A tyrosine in a loop of bacterial phosphoribosylpyrophosphate synthetase offers a binder both an aromatic ring and a hydroxyl group. It belongs to a site that also takes in small hydrophobic residues, polar strand residues and an acidic stretch around a proline.

The target sequence is: MSIHAYRTVAEAVRALEQRGFTANFELIGKTFRAVESGKTFAPGDLTIVEHHRFEGASDPEELAVVYAIQAKDGTRGTLVDAYGVYANPDLSAFLKDVSIQEDRAA

The starting design, an 87-residue helical minibinder, is: SPVERADGMSFEELRELLKREFRRKVEERLREAERRAASGPSAEEAYGAFMRYKIAAVRAFLRLLNYLIRGQMPGSDAVREFLRVLA

Structure prediction before any mutation:
């Protein structure tokens, strides 16, 4: 049985933190930052390593997506957003220019 | 892992409370939209208002969740926005 399946947003974030993705990334206004350090990043600084979608009918945590992101300066962290029609349009626009890693470990 | 506390409630307890309140209010607003669609002037307006509400509520909830699941205190602005949206 695989131990890499994530059932909740919290489970995914915790597992990714144990794998070294410890920064809390957030888009605040138009500025993408690591909350803890205050460091800011442009889309060209970032790579999406993997993502996990949680889709459902009524549970609000089932309307989320978690991204694992690595920056050129070595910062690794996670980003939580809403999925689909609920997604933050400013964040969607920012992520459009972020590289996506095509081969990722499961 | 250890559960951090805020105002005498663990972050996990607060997360579950907010999730229950989110579900309750969204269901209430959906039922209101159904009643207005059935008896009001425009079903399109009734369901559109519900969807705008639900979109705002989901975003406000996930903004709080982002902090709570990491054991971090959300800013007072995030808390006030969530409460305002669900009111």
């Amino acid at each position: 049985m695989s131990i890499h399946a994530y059932r909740t947003v919290a489970e995914a974030v915790r597992a990714l933190e144990q794998r070294g993705f410890t920064a809390n990334f957030e888009l605040i206004g138009k500025t993408f930052r690591a909350v803890e350090s205050g460091k800011t990043f442009a889309p060209g600084d970032l790579t999406i390593v993997e993502h996990h979608r949680f889709e459902g009918a009524s549970d609000p945590e089932e309307l989320a997506v978690v991204y694992a992101i690595q920056a050129k300066d070595g910062t690794r962290g996670t980003l939580v957003d809403a999925y689909g029609v609920y997604a933050n349009p400013d964040l969607s626009a920012f992520l459009k220019d972020v590289s996506i890693q095509e081969d990722r470990a499961a | 892992s250890p559960v951090e506390r805020a105002d005498g409630m663990s972050f996990e307890e607060l997360r579950e409370l907010l999730k229950r309140e989110f579900r309750r209010k969204v269901e209430e607003r959906l039922r209101e939209a159904e009643r207005r669609a059935a008896s009001g002037p425009s079903a399109e307006e009734a369901y559109g208002a519900f969807m705008r509400y639900k979109i705002a509520a989901v975003r406000a909830f996930l903004r709080l969740l982002n902090y709570l699941i990491r054991g971090q205190m959300p800013g007072s602005d995030a808390v006030r926005e969530f409460l305002r949206v669900l009111a």

Every structure and outcome here is a computed prediction, not a laboratory measurement. Each mutant is compared with its parent, the best design up to that point. Mutated positions always belong to the binder.

What happens with R to K at position 15 and R to M at position 70? The pair is predicted to weaken binding. K15, in helix 2, keeps the salt bridge to target E61. In helix 3, R70 lies against target V13 and N24 and hydrogen-bonds to N24 and T78, whereas methionine only rests on N24. Binder Q72 also loses its bond to that asparagine. The missing polar contacts probably outweigh new packing on target A10 and Y86, and the parent stays.

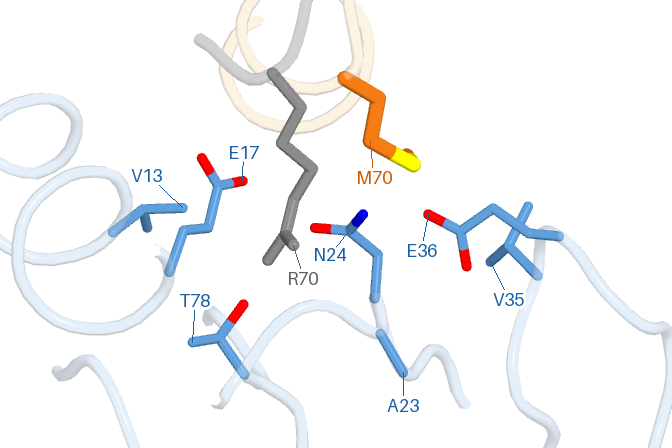
R to M at position 70 near target V13, N24 and T78, with the old side chain gray, the new one orange and target residues blue. In every panel, a dashed line is a polar contact in that particular model; a bond that most other predictions lack is treated as absent in the text.

How about S to F at position 1 with V to A at position 58? The modelled interaction is about as strong as before. Position 1, in a loop, makes no lasting contact either way. In helix 3, alanine still touches target Y86 but gives up valine's contact with target L63. Gains elsewhere, including a salt bridge from binder R23 to target D59, may compensate. Neither mutation is kept.

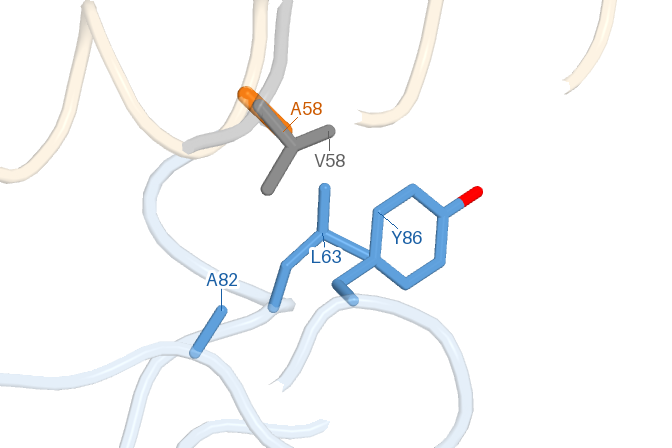
V to A at position 58, with target L63, A82 and Y86.

What comes of K to R at position 54, R to M at 59, L to M at 62 and R to L at 63? These helix 3 mutations are expected to hurt badly, and the mutant cannot be placed reliably on the target. In the parent, K54 bonds to target Y86, R59 bonds to the backbone of target Y86 and A87, L62 covers target A64 and A82, and R63 grazes target E26. Methionine cannot replace arginine's hydrogen bonds, a plausible cause, though none is isolated.

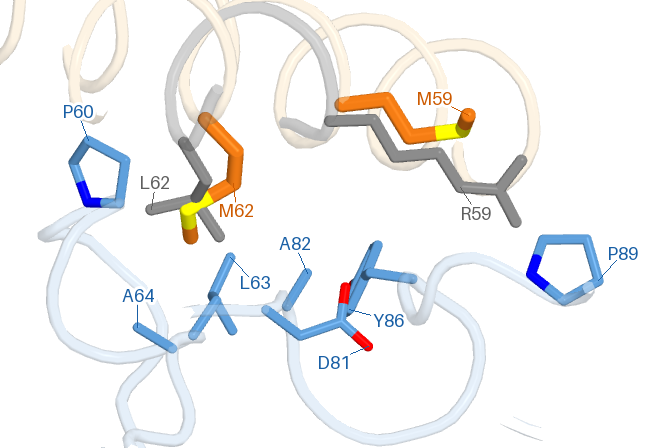
L to M at position 62 and R to M at 59, with target A64, A82 and Y86.

Suppose the mutations are K to E at position 19, F to D at 22, L to V at 62 and N to F at 66? The modelled interaction gets much weaker, with no dependable binding arrangement. The parent's K19 pairs with target D59 and E61, and its F22 rests on target P60, so new acids in helix 2 would likely be repelled. Valine shortens the reach toward target A64 and A82, and phenylalanine cannot make N66's hydrogen bond to target N24.

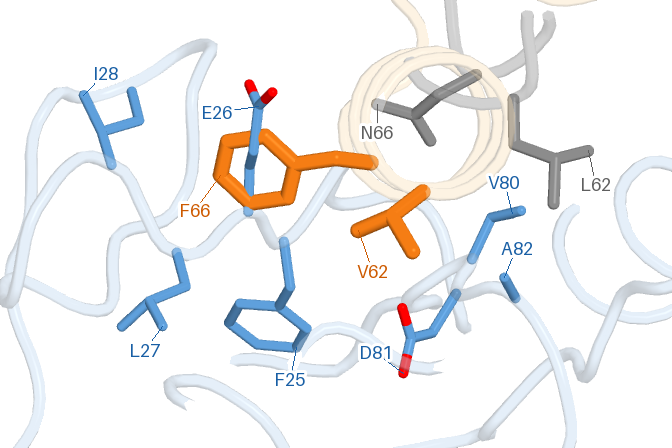
L to V at position 62 and N to F at 66, overlaid on the parent's pose near target E26, V80 and A82.

What follows from F to I at position 22, R to Q at 63, R to L at 70 and Q to E at 72? Binding is predicted to weaken sharply, and how the mutant would sit is uncertain. Leucine cannot supply R70's bonds to target N24 and T78. The loop residue Q72 bonds to target N24 and E36, so a glutamate there would face a like charge. Changes beside target P60 and E26 may also contribute.

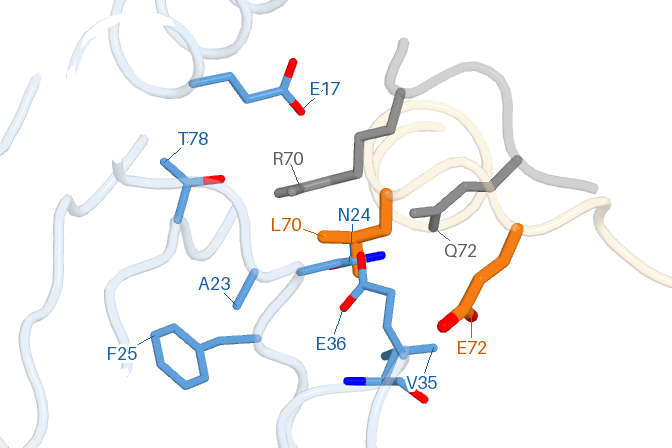
R to L at position 70 and Q to E at 72, overlaid on the parent's pose near target N24, E36 and T78.

And E to K at position 12 together with M to K at position 51? Predicted binding hardly changes. Position 12, in helix 2, has no stable contact with either charge. M51, in helix 3, only brushes target Y86, and lysine loses that touch. Both appear peripheral, and the parent is retained.

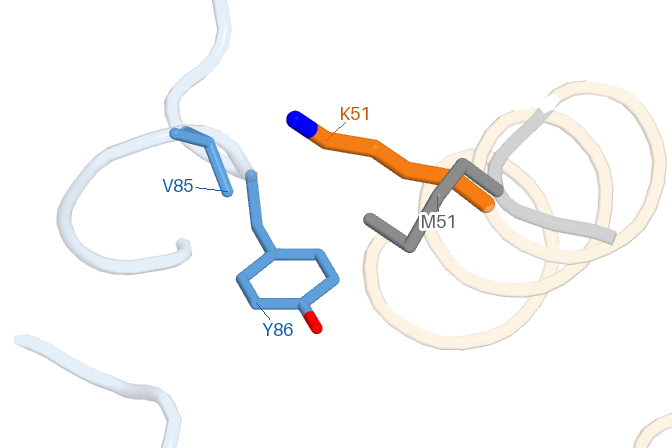
M to K at position 51, with target V85 and Y86.

What do S to G at position 1 and K to F at position 54 do? They are expected neither to help nor to hurt. Position 1 again makes no lasting contact. Phenylalanine forfeits lysine's hydrogen bond to target Y86 but still lies against it and also reaches target L63, while binder K19 stops packing on target E61. Hydrophobic contact seems a fair trade for the bond, but the mutant is not adopted.

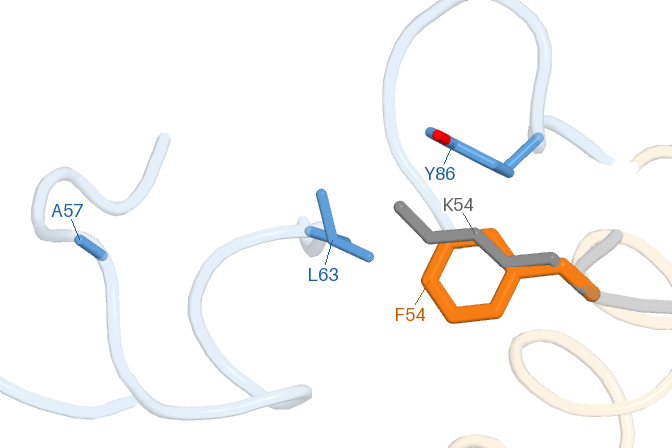
K to F at position 54, with target A57, L63 and Y86.

How does the design respond to K to L at position 19, K to N at 54, R to K at 59 and Y to H at 67? A large weakening of binding is predicted, and no trustworthy complex emerges. Leucine cannot form K19's salt bridges. The shorter residues at 54 and 59 may fall short of the target's Y86 loop, and histidine may not reproduce Y67's bond and packing with target E26. Their separate effects are unknown.

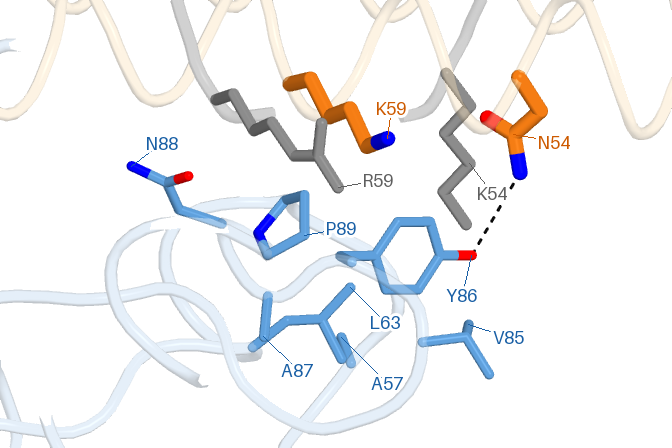
R to K at position 59 and K to N at 54, with target L63, Y86 and A87.

What about R to P at position 59 and L to D at position 62? This mutant is expected to hurt greatly, leaving its placement unresolved. Proline cannot donate hydrogen bonds to the backbone of target Y86 and A87, and it may distort helix 3. Aspartate puts a charge where leucine covers the nonpolar target A64 and A82. Either could be enough.

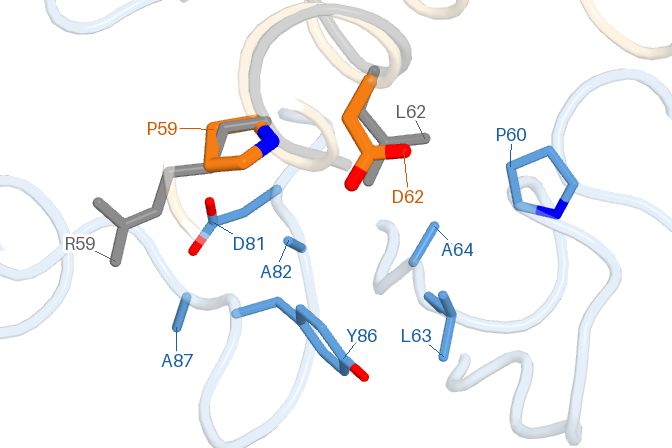
L to D at position 62 and R to P at 59, overlaid on the parent's pose near target A64, A82 and Y86.

What is the effect of F to Y at position 22 with R to F at position 59? The modelled interaction gets far weaker. Y22 loses phenylalanine's steady contact with target P60. F59 leans on target N88 instead of bonding to the backbone of Y86 and A87. A new salt bridge from binder R23 to target D59 apparently cannot cover these losses, so the parent stands.

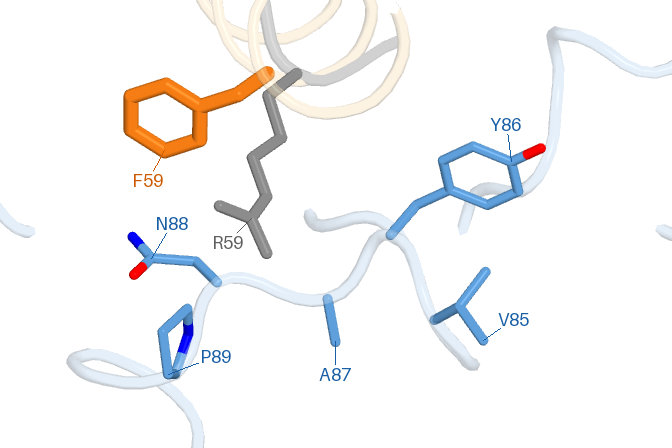
R to F at position 59, with target Y86, A87 and N88.

Where do E to Q at position 21 and F to L at position 61 lead? They are predicted to strengthen binding, and this mutant becomes the parent. Position 21, in helix 2, has no lasting contact before or after. In helix 3, leucine keeps phenylalanine's contact with target P60 but drops the one with target E61. The contacts do not explain the gain, though removing a negative charge might suit this acidic site.

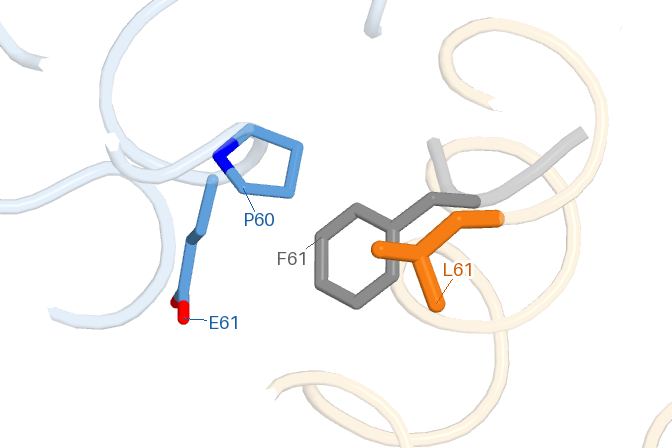
F to L at position 61, with target P60 and E61.

How does V to G at position 58 fare alongside L to Y at position 61? Together they are expected to hurt severely. Y61 stays on target P60 and adds a hydrogen bond to target E61. Glycine, however, only skims target P60 and Y86, where valine sits firmly on Y86. Binder K54 loses its bond to Y86, I55 slides from Y86 to target V85, and L62 leaves target A64. Alanine was tolerated at 58, so glycine's flexibility and missing side chain are the likely problem. The parent stays.

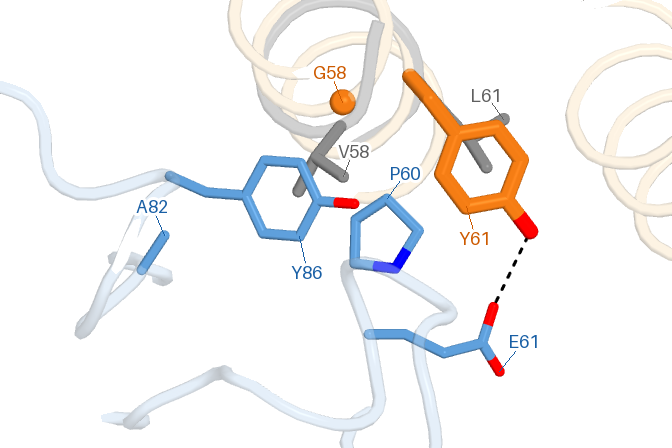
L to Y at position 61 and V to G at 58, with target P60, E61 and Y86.

And if L to Y at position 61 comes with P to S at position 74? The modelled interaction gets stronger, and both mutations carry forward. Tyrosine's larger surface spans target P60 and E61, while loop position 74 makes no steady contact. Binder F11 gains target A10, and R70 gains packing and a salt bridge with target E17, although K19 loses its bridge to E61. This points to glycine as the previous mutant's liability, without showing which mutation helps here.

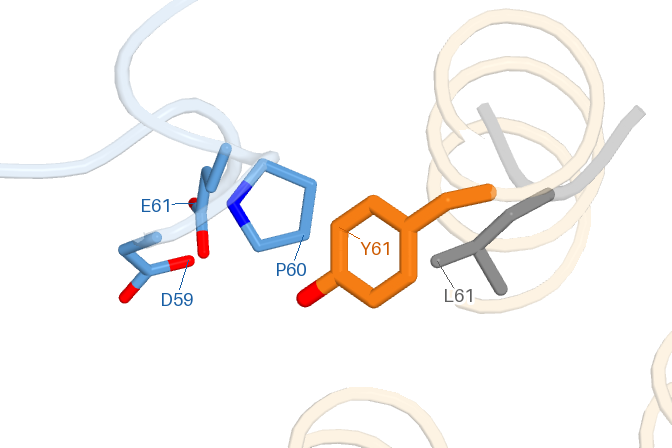
L to Y at position 61, with target D59, P60 and E61.

What results from S to T at position 10, R to E at 23, L to R at 30 and A to P at 56? The set is expected to help, and it becomes the parent. Position 23, in helix 2, goes from grazing target S58 to grazing target D59. Positions 10 (loop), 30 (helix 2) and 56 (helix 3) have no stable target contact. Binder L65 gains packing on target V9, while K19 loses its bridge to target D59 and R70 its packing on target E17. These shifts offer no clear explanation.

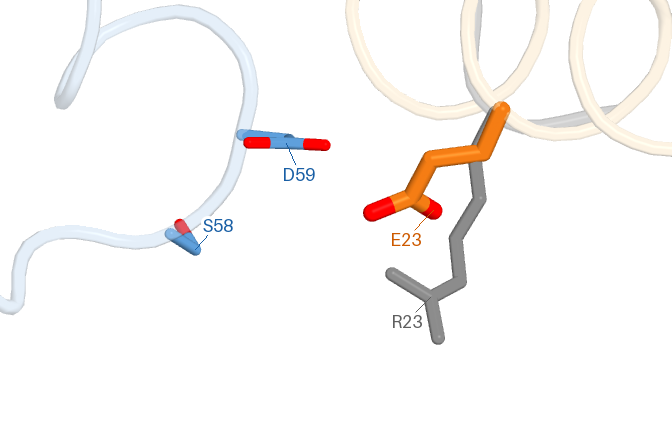
R to E at position 23, with target S58 and D59.

How do F to D at position 22 and I to A at position 69 play out? They are predicted to weaken binding greatly. Aspartate loses the contact with target P60 and brings negative charge toward an acidic stretch. In helix 3, isoleucine covers target V9, A10 and V13, but alanine misses V9. The binder shifts, making some new contacts while R15 loses target E61, F11 loses target A10 and V58 loses target L63. Both hydrophobic residues probably help seat the parent, which is retained.

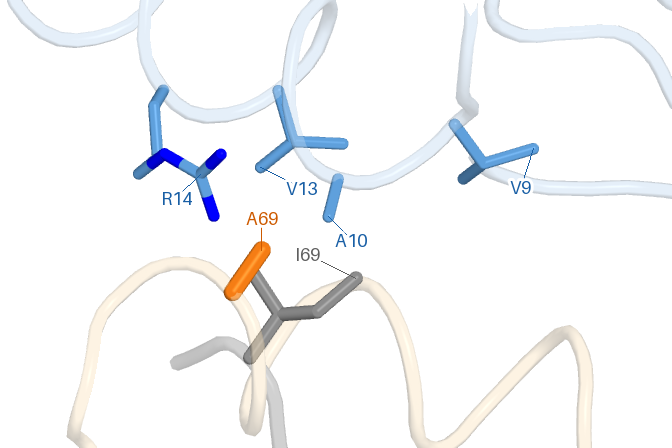
I to A at position 69, with target V9, A10 and V13.

What happens with R to A at position 59 and R to K at position 70? The modelled interaction gets much weaker. K70 preserves arginine's packing on target V13 and N24 and its bonds to T78 and the A23 backbone, and it adds E17 packing and an N24 bond. A59 loses the bonds to the target's Y86 and A87 backbone, making it the likelier cause. Binder R63 also loses a salt bridge to target E26, and Q72 its bond to target E36. Neither mutation is kept.

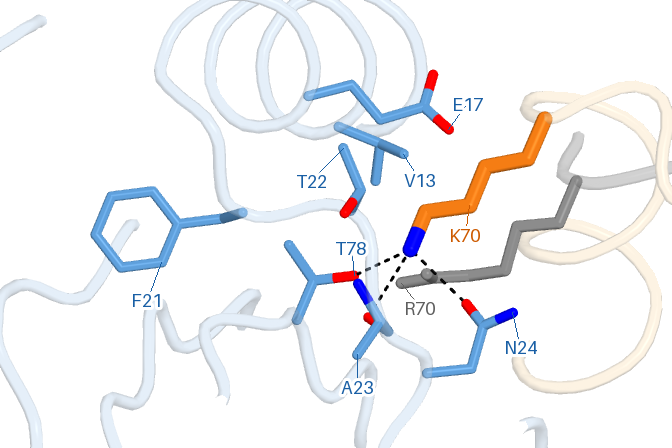
R to K at position 70, with target V13, E17, A23, N24 and T78.

The best design overall carries T10, Q21, E23, R30, P56, Y61 and S74. It has a confidently modelled interface and is predicted to bind far more strongly than the start.

Its sequence is: SPVERADGMTFEELRELLKRQFERKVEERRREAERRAASGPSAEEAYGAFMRYKIPAVRAYLRLLNYLIRGQMSGSDAVREFLRVLA

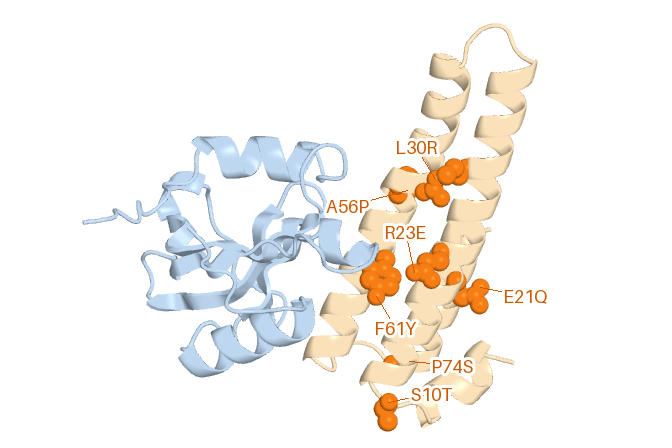
The final complex, with the target pale blue, the binder pale orange and side chains that differ from the start as orange spheres.

For this target, the predictions favor a helix that combines hydrophobic packing with well-placed hydrogen bond donors. Arginine is preferred at binder position 59, bonding to the backbone of target Y86 and A87. Every replacement comes with a large predicted loss, though always alongside other mutations. Position 70 appears to need a long donor that reaches target N24 and T78, supported by binder N66 and Q72, while R63 and Y67 meet target E26.

The favored nonpolar contacts are binder F22 on target P60, I55 and V58 on target Y86, L62 on target A64 and A82, and L65 and I69 on the target helix around V9. Leucine or tyrosine suits position 61, position 54 accepts lysine or phenylalanine, and position 58 tolerates alanine. Positive charge at position 15 complements target E61. The predictions argue against glycine at 58, nonpolar residues at 59 or 70, shrinking 62 or 69, and acids at 19, 22, 62 or 72, with the caution that each was tried only in combination.